# Designing a minibinder against a Borreliaceae cytosolic protein

The target is a cytosolic protein from Borreliaceae.

Target sequence: MEDLSFKKVADVLKEYLDSDICVDNKLNASFILSKNWQIIFKDLSDKVRLLNLKDNKILFVAVKNSSVLYNISLNKSKIIKLIKEFTGLEILDIKVLIR

Starting binder: SAELERAIDEALRRLSARNAAKLTIMAIPRVRPPFEAQVGILRILYRKMAARGLDVGEFRRVAKDFPSLRPAVERVVREESQ

Predicted complex (target, then binder):
């Protein structure tokens, strides 16, 4: 299982390196979001993946089904306020993709 | 594994020590590996940073922000600093 876990982490790290999440300012913001993920998304935190943070203003997330997409869409304003409260980031919108 | 080591090498080549540590450490909770795997991954990062003469203090600073990883980070720091 150690080998499988290593491969899964390698895949995530490669994903980050292939995106612009690794750019200095975006990485700092993404890191702060990641450490506060459970506080921001609460019981949804296991079902929502960080994809990208465009210009530190538009948060892209992946969800597995339309139920989670709907829940986030209904609560966008509250989630954005929580992000500002716990991270200081002023997110303008959350784009939700089913993946 | 060789795949993980290559990915960490790429991060360290492209980014500052702090940012390579941040990126690697961010990936761990997304996978939620068992404790011994957390230790193994963090040990690889620590050793590669040290081998490059990079500031391993960045390793500790980044880890403070992820309490769930703290026991694994402290174990790596303790074992590798002796």
């Amino acid at each position: 299982m150690e080998d499988l876990s290593f491969k899964k982490v390698a895949d995530v790290l490669k994903e980050y390196l292939d995106s612009d999440i690794c750019v200095d300012n975006k990485l700092n913001a993404s890191f702060i979001l990641s450490k506060n993920w459970q506080i921001i998304f609460k019981d949804l935190s296991d079902k929502v993946r960080l994809l990208n943070l465009k210009d530190n203003k538009i948060l892209f997330v992946a969800v597995k089904n339309s139920s989670v997409l709907y829940n986030i869409s209904l609560n966008k304003s509250k989630i954005i306020k929580l992000i500002k409260e716990f991270t200081g980031l002023e997110i303008l919108d959350i784009k939700v993709l089913i993946r | 594994s060789a795949e993980l080591e290559r990915a960490i090498d790429e991060a360290l080549r492209r980014l500052s020590a702090r940012n390579a540590a941040k990126l690697t450490i961010m990936a761990i909770p997304r996978v939620r590996p068992p404790f011994e795997a957390q230790v193994g991954i963090l040990r690889i990062l620590y050793r590669k940073m040290a081998a490059r003469g990079l500031d391993v203090g960045e390793f500790r600073r980044v880890a403070k922000d992820f309490p769930s990883l703290r026991p694994a980070v402290e174990r790596v720091v303790r074992e590798e600093s002796q």

All structures and outcomes here come from computation, not from experiment.

## The binder's second helix and its neighbors

The binder's Arg30, in helix 2, rests against the target's Val12 and forms a salt bridge with Glu15, close to the like-charged Arg49. Is predicted binding impaired by Arg30Lys?

No, it is preserved. Lysine only grazes the target's Tyr16, Trp37 and Val48, so the salt bridge seems dispensable in this setting. Only improvements are carried forward, so the starting design stays.

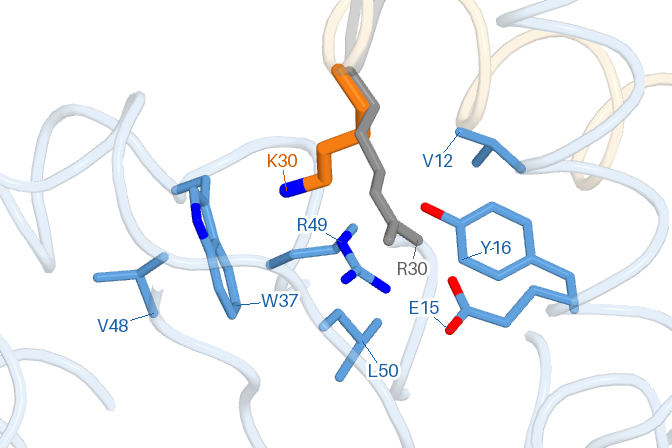
Arg30Lys near the target's Val12, Glu15 and Tyr16, with the old side chain gray, the new one orange and target residues blue. Only one of the repeated predictions is pictured each time, with dashes for its possible hydrogen bonds; a bond that most other predictions lack is treated as absent in the text.

The binder's Asn19 and Lys22 hydrogen-bond to the target's Asp24 and Asn28, while its Ile44 touches target Phe6 and its Asp65 pairs with target Lys35. Would you call Asn19Arg + Lys22Phe + Ile44Leu + Asp65Tyr a gain, a loss or neutral?

Neutral, by prediction. Those contacts disappear, but Phe22 finds the target's Ile32 and Tyr65 its Gly88. New packing may offset the lost polar bonds.

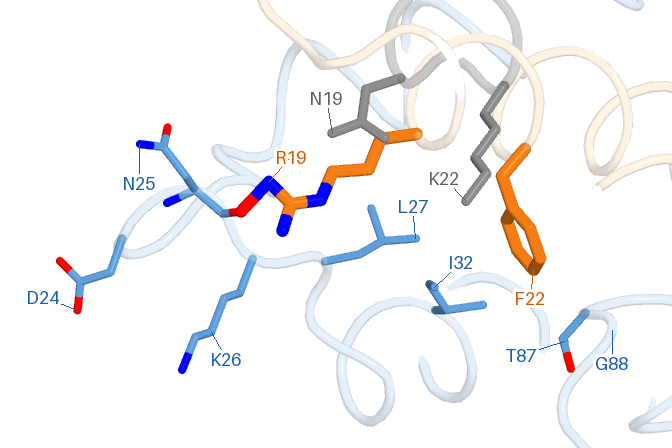
Asn19Arg and Lys22Phe with the target's Asp24, Asn25, Leu27 and Ile32.

Binder Arg14 hydrogen-bonds to the backbone of target Leu17. The binder's Arg30 meets the target's Val12 and Glu15, its Val31 touches Lys8 and Val9, and its Arg32 skims Asp46. Is Arg14Ile + Arg30Tyr + Val31Ile + Arg32His expected to increase affinity?

No, a decrease is expected. Tyr30 settles against the target's Val12, Trp37, Arg49 and Leu50, but the Ile14 side chain cannot donate a hydrogen bond. That loss may contribute, though the substitutions cannot be separated here.

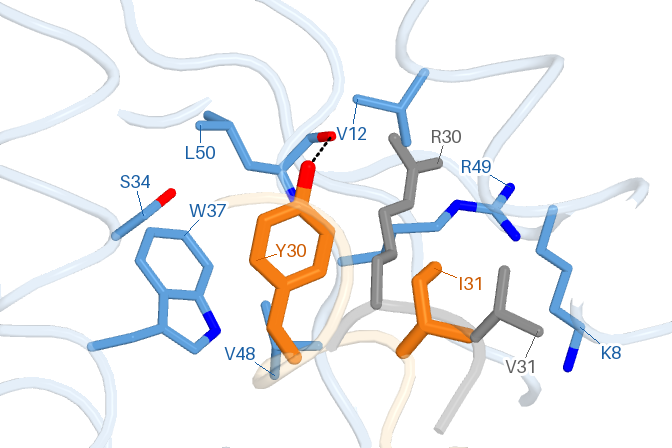
Arg30Tyr and Val31Ile with the target's Lys8, Val12, Trp37 and Arg49.

The binder's Ala7 touches target Leu13, its Lys22 and Asp65 bond to the target's Asn28 and Lys35, and its Pro29 has no lasting partner. Does Ala7Asp + Lys22Met + Pro29Asp + Asp65Glu improve recognition of the target?

No, modelled recognition is unaffected. Asp7 touches the target's Leu13 and Lys14, Met22 still lies against its Leu27 and Phe31, and Glu65 keeps the salt bridge. The replacements probably do much the same work as the originals.

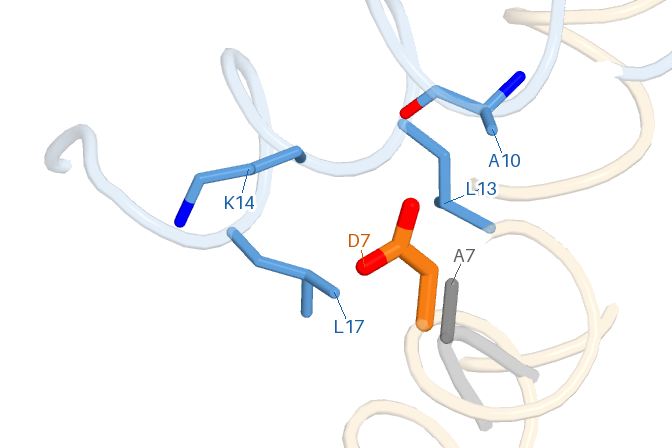
Ala7Asp with the target's Ala10, Leu13, Lys14 and Leu17.

The binder's Asn19 and Lys22 both touch target Leu27, its Ile28 brushes target Val9, and its Val31 sits against the target's Lys8 and Val9. Briefly, what does Asn19Tyr + Lys22Met + Ile28Val + Val31Asp do to binding?

It severely impairs predicted binding. No reliable arrangement of the complex emerges, so the new contacts are unknown. Placing a charged aspartate against the target's nonpolar Val9 is one possible cause.

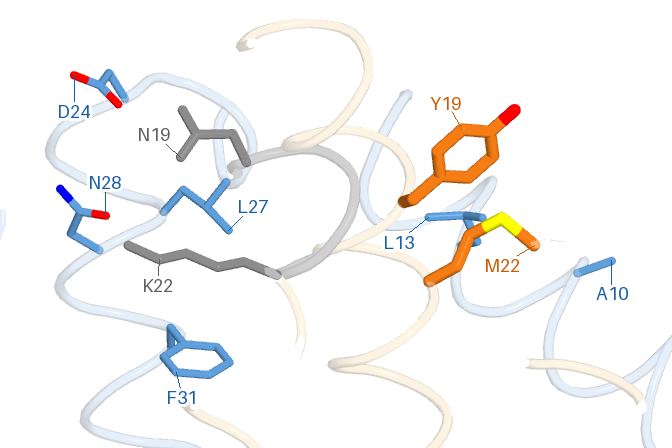
Lys22Met and Asn19Tyr, overlaid on the earlier design's pose, near the target's Asp24, Leu27, Asn28 and Phe31.

The binder's Ser1, Asn19 and Ala27 touch the target's Phe6, Leu27 and Val12, respectively, and its Ile28 just reaches Val9. Is binding impaired by Ser1Tyr + Asn19Ile + Ala27Tyr + Ile28Leu?

Yes, the predicted impairment is large, and the binder cannot be placed with confidence. Tyrosine may be too bulky for position 27, though any of the four substitutions could contribute.

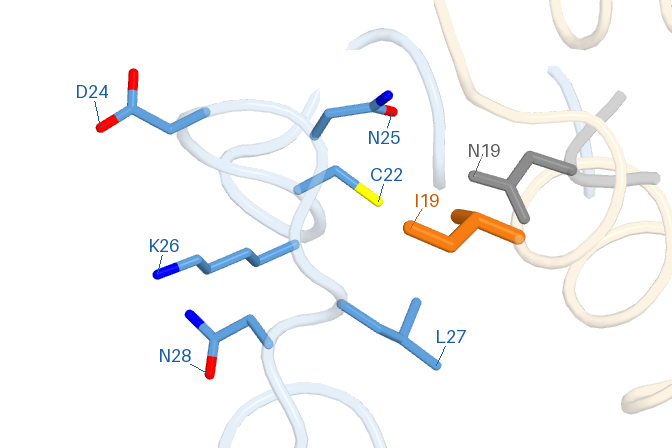
Asn19Ile with the target's Cys22, Asp24, Asn25 and Leu27.

## Contacts from the first and second helices

The binder's Glu10 and Arg14 both lean on target Leu17, while its Ile28 and Pro33 graze the target's Val9 and Ser5. Is Glu10Asn + Arg14Asn + Ile28Glu + Pro33Lys a gain, a loss or neutral?

A large predicted loss, with no dependable pose to explain it. The shorter asparagines might fail to reach Leu17, but that is conjecture.

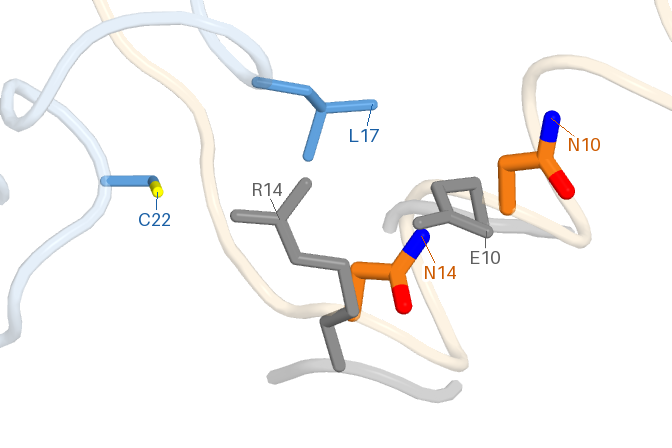
Arg14Asn and Glu10Asn, overlaid on the earlier design's pose, near the target's Leu17 and Cys22.

The binder's Glu3, in helix 1, forms a salt bridge with target Lys7. Is Glu3Met expected to increase affinity?

No, little change is expected. Methionine lies against the target's Lys7 and Ala10, apparently trading a charge pair for nonpolar contact of similar worth.

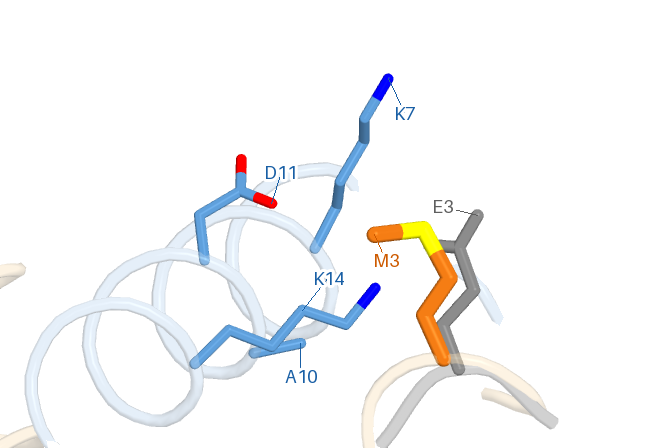
Glu3Met with the target's Lys7, Ala10, Asp11 and Lys14.

The binder's small Ala27, in helix 2, sits against target Val12. Does Ala27Tyr alone improve recognition?

No, predicted recognition worsens, and the binder's placement becomes uncertain. A large, rigid ring probably fits poorly where the two helices meet.

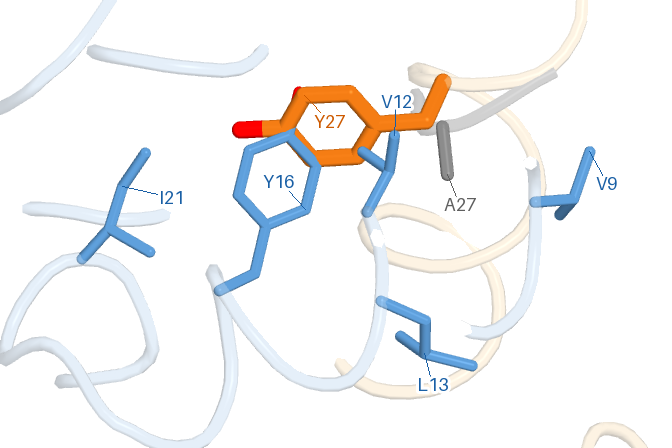
Ala27Tyr, overlaid on the earlier design's pose, among the target's Val9, Val12, Leu13 and Tyr16.

## The fourth helix and the surrounding interface

The binder's Asp65, in helix 4, touches the target's Phe31 and forms a salt bridge with its Lys35. In short, how does Asp65Phe affect binding?

It greatly improves predicted binding, and this variant becomes the best design so far. Phe65 rests on a different patch, the target's Gly88 and Glu90. Binder Lys22 now hydrogen-bonds to the backbone of target Thr87, and binder Met26 reaches target Ile32. The benefit may come from this rearrangement as much as from the ring, since Tyr65 also reaches Gly88 in the earlier combined variant without a net gain.

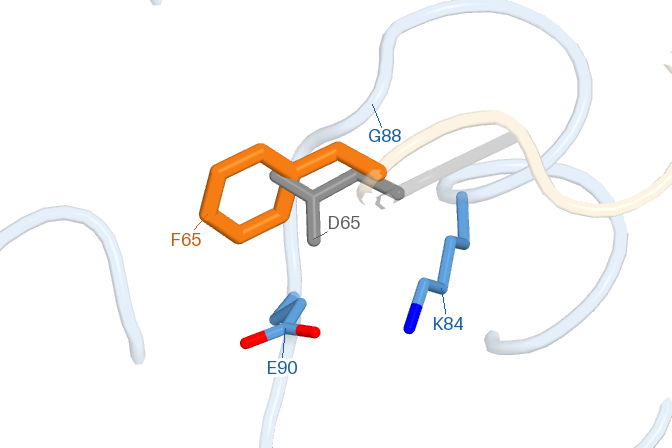
Asp65Phe, with the earlier binder overlaid on the variant's pose, near the target's Lys84, Gly88 and Glu90.

The binder's Leu15, in the loop after helix 1, now touches the target's Cys22 and Asn25. Is binding impaired by Leu15Trp?

Yes, it is predicted to weaken. Tryptophan keeps only the Asn25 contact, and binder Arg14 stops resting against target Leu17. In this setting the larger ring seems to disturb its neighbor without finding a pocket.

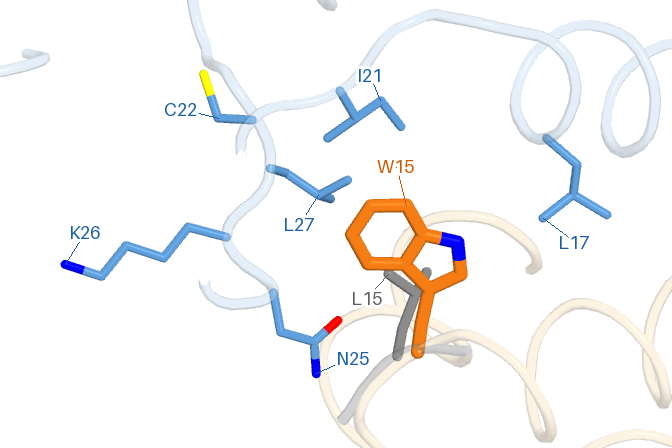
Leu15Trp with the target's Leu17, Ile21, Cys22 and Asn25.

The binder's Lys22, Pro29 and Phe65 contact the target's Thr87, Phe86 and Gly88, respectively, and its Arg30 bonds to Glu15 and Tyr16. How would you class Lys22Arg + Pro29Glu + Arg30Lys + Phe65Asp: gain, loss or neutral?

A large computed loss. All those contacts go, and Arg22 and Asp65 turn to the target's Phe31. Together the substitutions appear to undo the rearrangement that accompanies Phe65.

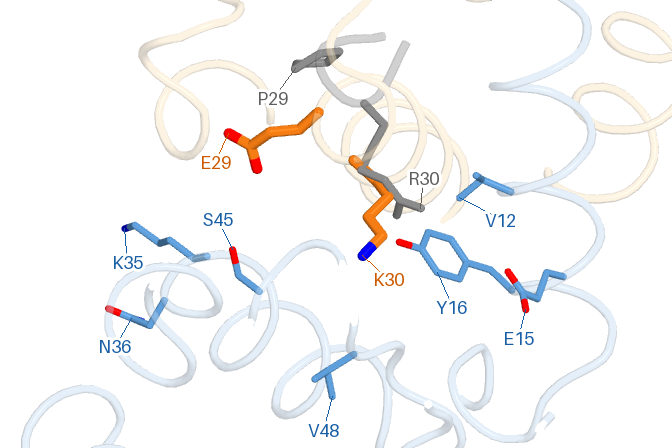
Arg30Lys and Pro29Glu with the target's Val12, Glu15, Tyr16 and Lys35.

Besides bonding to the target's Glu15 and Tyr16, binder Arg30 lies against the target's Val12 and Ile39. With Phe65 in the binder, is Arg30Lys alone expected to increase affinity?

No, a steep decrease is expected. Lysine retains only Val12, and binder Lys22 swings from target Thr87 back to Asn28 and Phe31. Arginine's broad, charged tip may steady this particular arrangement, which would explain why the same substitution is harmless in the starting design.

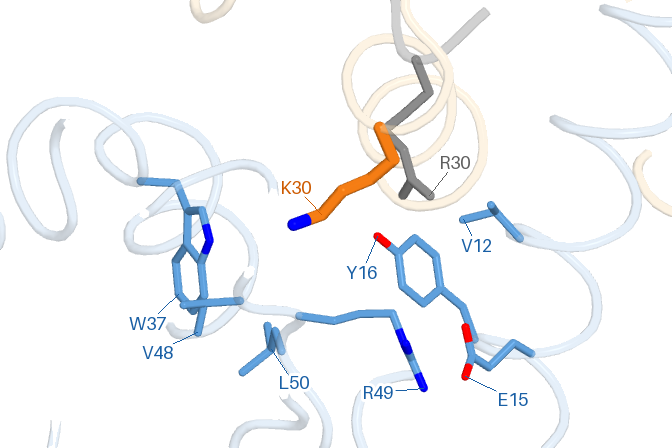
Arg30Lys with the target's Val12, Glu15, Tyr16 and Trp37.

## Along the target's first helix

The binder's Arg14 lies along target Leu17 and hydrogen-bonds to its backbone. Does Arg14Leu confer better recognition?

No, modelled recognition is far worse. Leucine hardly reaches Leu17, and its side chain cannot make the hydrogen bond. Arginine's length and polar tip both seem useful, consistent with the setbacks for variants carrying isoleucine or asparagine here.

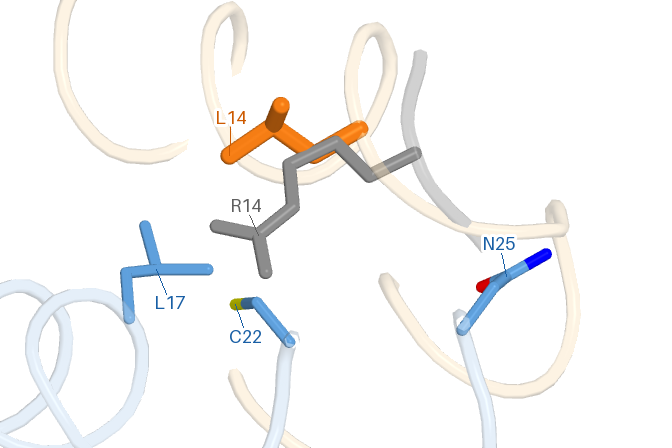
Arg14Leu with the target's Leu17, Cys22 and Asn25.

The binder's Ser1 and Ile44 touch target Phe6, its Glu3 sits near the like-charged target Asp11, and its Glu36 skims target Glu2. What does Ser1Leu + Glu3Trp + Glu36Lys + Ile44Phe do to binding?

It sharply impairs predicted binding. Leu1 and Phe44 still touch Phe6, and Lys36 meets Glu2, but Trp3 makes only glancing contact. The binder also loses the Lys22 bond to target Thr87 and the Met26 contact with target Ile32, so the cost may be spread across the interface.

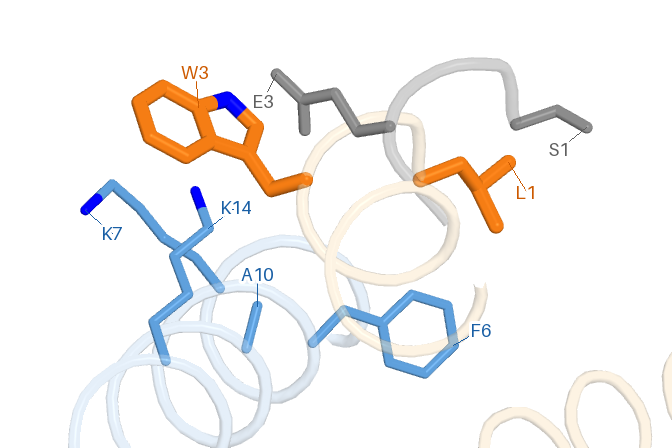
Glu3Trp and Ser1Leu with the target's Phe6, Lys7, Ala10 and Lys14.

The binder's Leu15 touches the target's Cys22 and Asn25, its Ala27 meets Val12 and Leu13, its Arg30 bonds to Glu15 and Tyr16, and its Phe65 covers Gly88 and Glu90. Is binding impaired by Leu15Trp + Ala27Leu + Arg30Lys + Phe65Gly?

Not at all: predicted binding is enhanced, and this variant becomes the best design so far. Trp15 nestles among the target's Leu13, Tyr16, Leu17 and Cys22, while binder Leu27 spans the target's Val9, Val12, Leu13 and Tyr16. Lys30 hydrogen-bonds to the backbone of target Lys35, and Gly65 makes almost no contact.

Leu15Trp and Arg30Lys each hurt when made alone in the preceding design, so the substitutions appear to depend on one another. Fuller coverage of the target's nonpolar helix face may make the binder's Arg30 and Phe65 unnecessary.

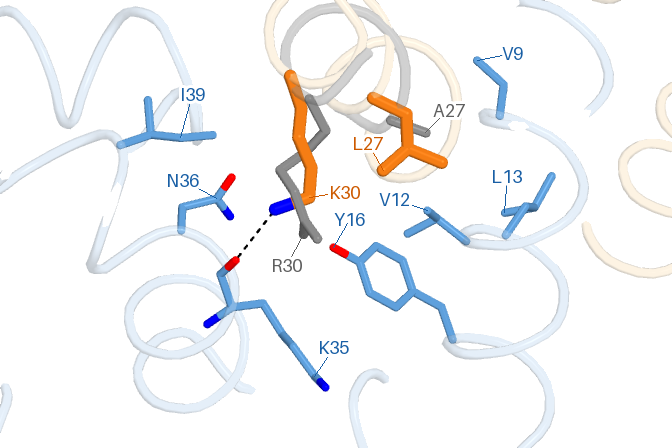
Arg30Lys and Ala27Leu with the target's Val9, Val12, Leu13, Tyr16 and Lys35.

## The binder's loops and third helix

The binder's Ala11 brushes the target's Leu13 and Leu17, its Lys30 bonds to Lys35, its Glu36 grazes Glu2, and its Phe66 rests on Thr87 and Gly88. Is Ala11Ile + Lys30Ala + Glu36Met + Phe66Met a gain, a loss or neutral?

A large predicted loss. Met66 keeps the same partners and Ile11 gains a hold on the target's Leu13 and Leu17, but binder Trp15 loses both of those leucines. Competition for one surface is plausible, although the other substitutions may share the blame.

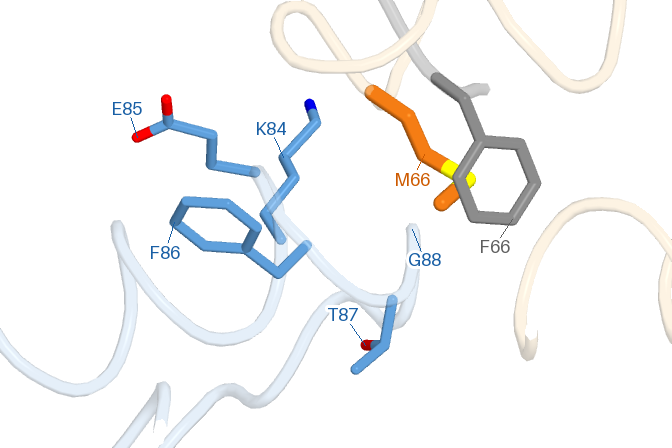
Phe66Met with the target's Phe86, Thr87 and Gly88.

Binder Trp15 lies against the target's Leu13, Tyr16, Leu17 and Cys22. Is the reversal Trp15Leu expected to increase affinity?

No, a decrease is expected. Leucine only skims the target's Leu17, Ile21 and Cys22, and binder Ser16 loses its hydrogen bonding to target Asn25. Tryptophan thus seems valuable once its surroundings let it reach the nonpolar patch.

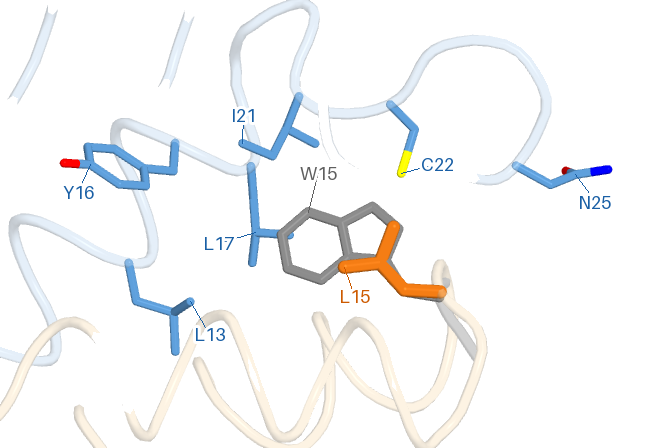
Trp15Leu with the target's Leu13, Tyr16, Leu17 and Cys22.

The binder's Glu36, in helix 3, scarcely reaches target Glu2. Does Glu36Arg improve recognition?

No, predicted recognition is much worse. Despite its opposite charge, arginine also only grazes Glu2. Elsewhere, the binder's Ser16 and Asn19 lose hydrogen bonds to target Asn25, but the local contacts do not explain the result.

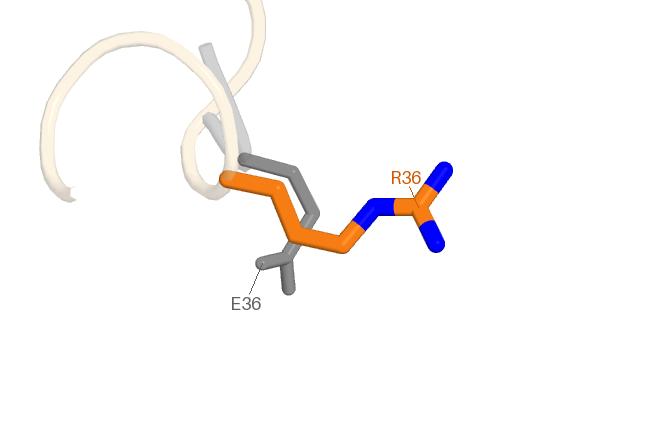
Glu36Arg, with no target residue close enough to be drawn.

## What this target wants from a binder

The best design overall carries Leu15Trp + Ala27Leu + Arg30Lys + Asp65Gly relative to the start. It is predicted to bind far better than the starting design, with a confidently modelled interface.

Final binder: SAELERAIDEALRRWSARNAAKLTIMLIPKVRPPFEAQVGILRILYRKMAARGLDVGEFRRVAKGFPSLRPAVERVVREESQ

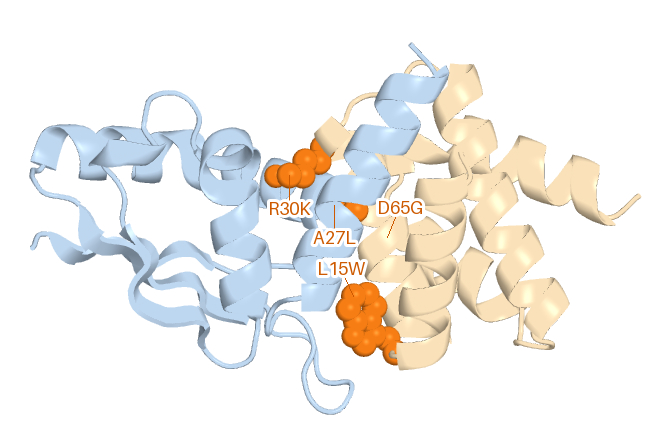
The whole final complex, with the target pale blue, the binder pale orange and the side chains that differ from the start as orange spheres.

The predictions favor nonpolar coverage of the target's Val9, Val12, Leu13, Tyr16 and Leu17, supplied by tryptophan at binder position 15 together with leucine at 27. The binder's Leu4, Ile41 and Ile44 extend that coverage to target Phe6, and its Met26 and Phe66 meet the region around target Thr87.

Around this core they favor hydrogen bonds to the target's backbone. The clearest case is binder Arg14 with target Leu17, while the binder's Ser16 and Asn19 bond to Asn25, its Lys22 to Thr87 and its Lys30 to Lys35. Binder positions 30 and 65 depend on context: arginine is preferred at 30 alongside Phe65, whereas lysine and glycine serve alongside Trp15 and Leu27.

Within the binder, the predictions argue against tyrosine at 27, shortening Arg14, and replacing Glu36, particularly with arginine. More tentatively, they discourage aspartate at 31 and extra bulk at 11 beside Trp15. Because a side chain can hurt alone and help in combination, each is best judged in the design that will carry it.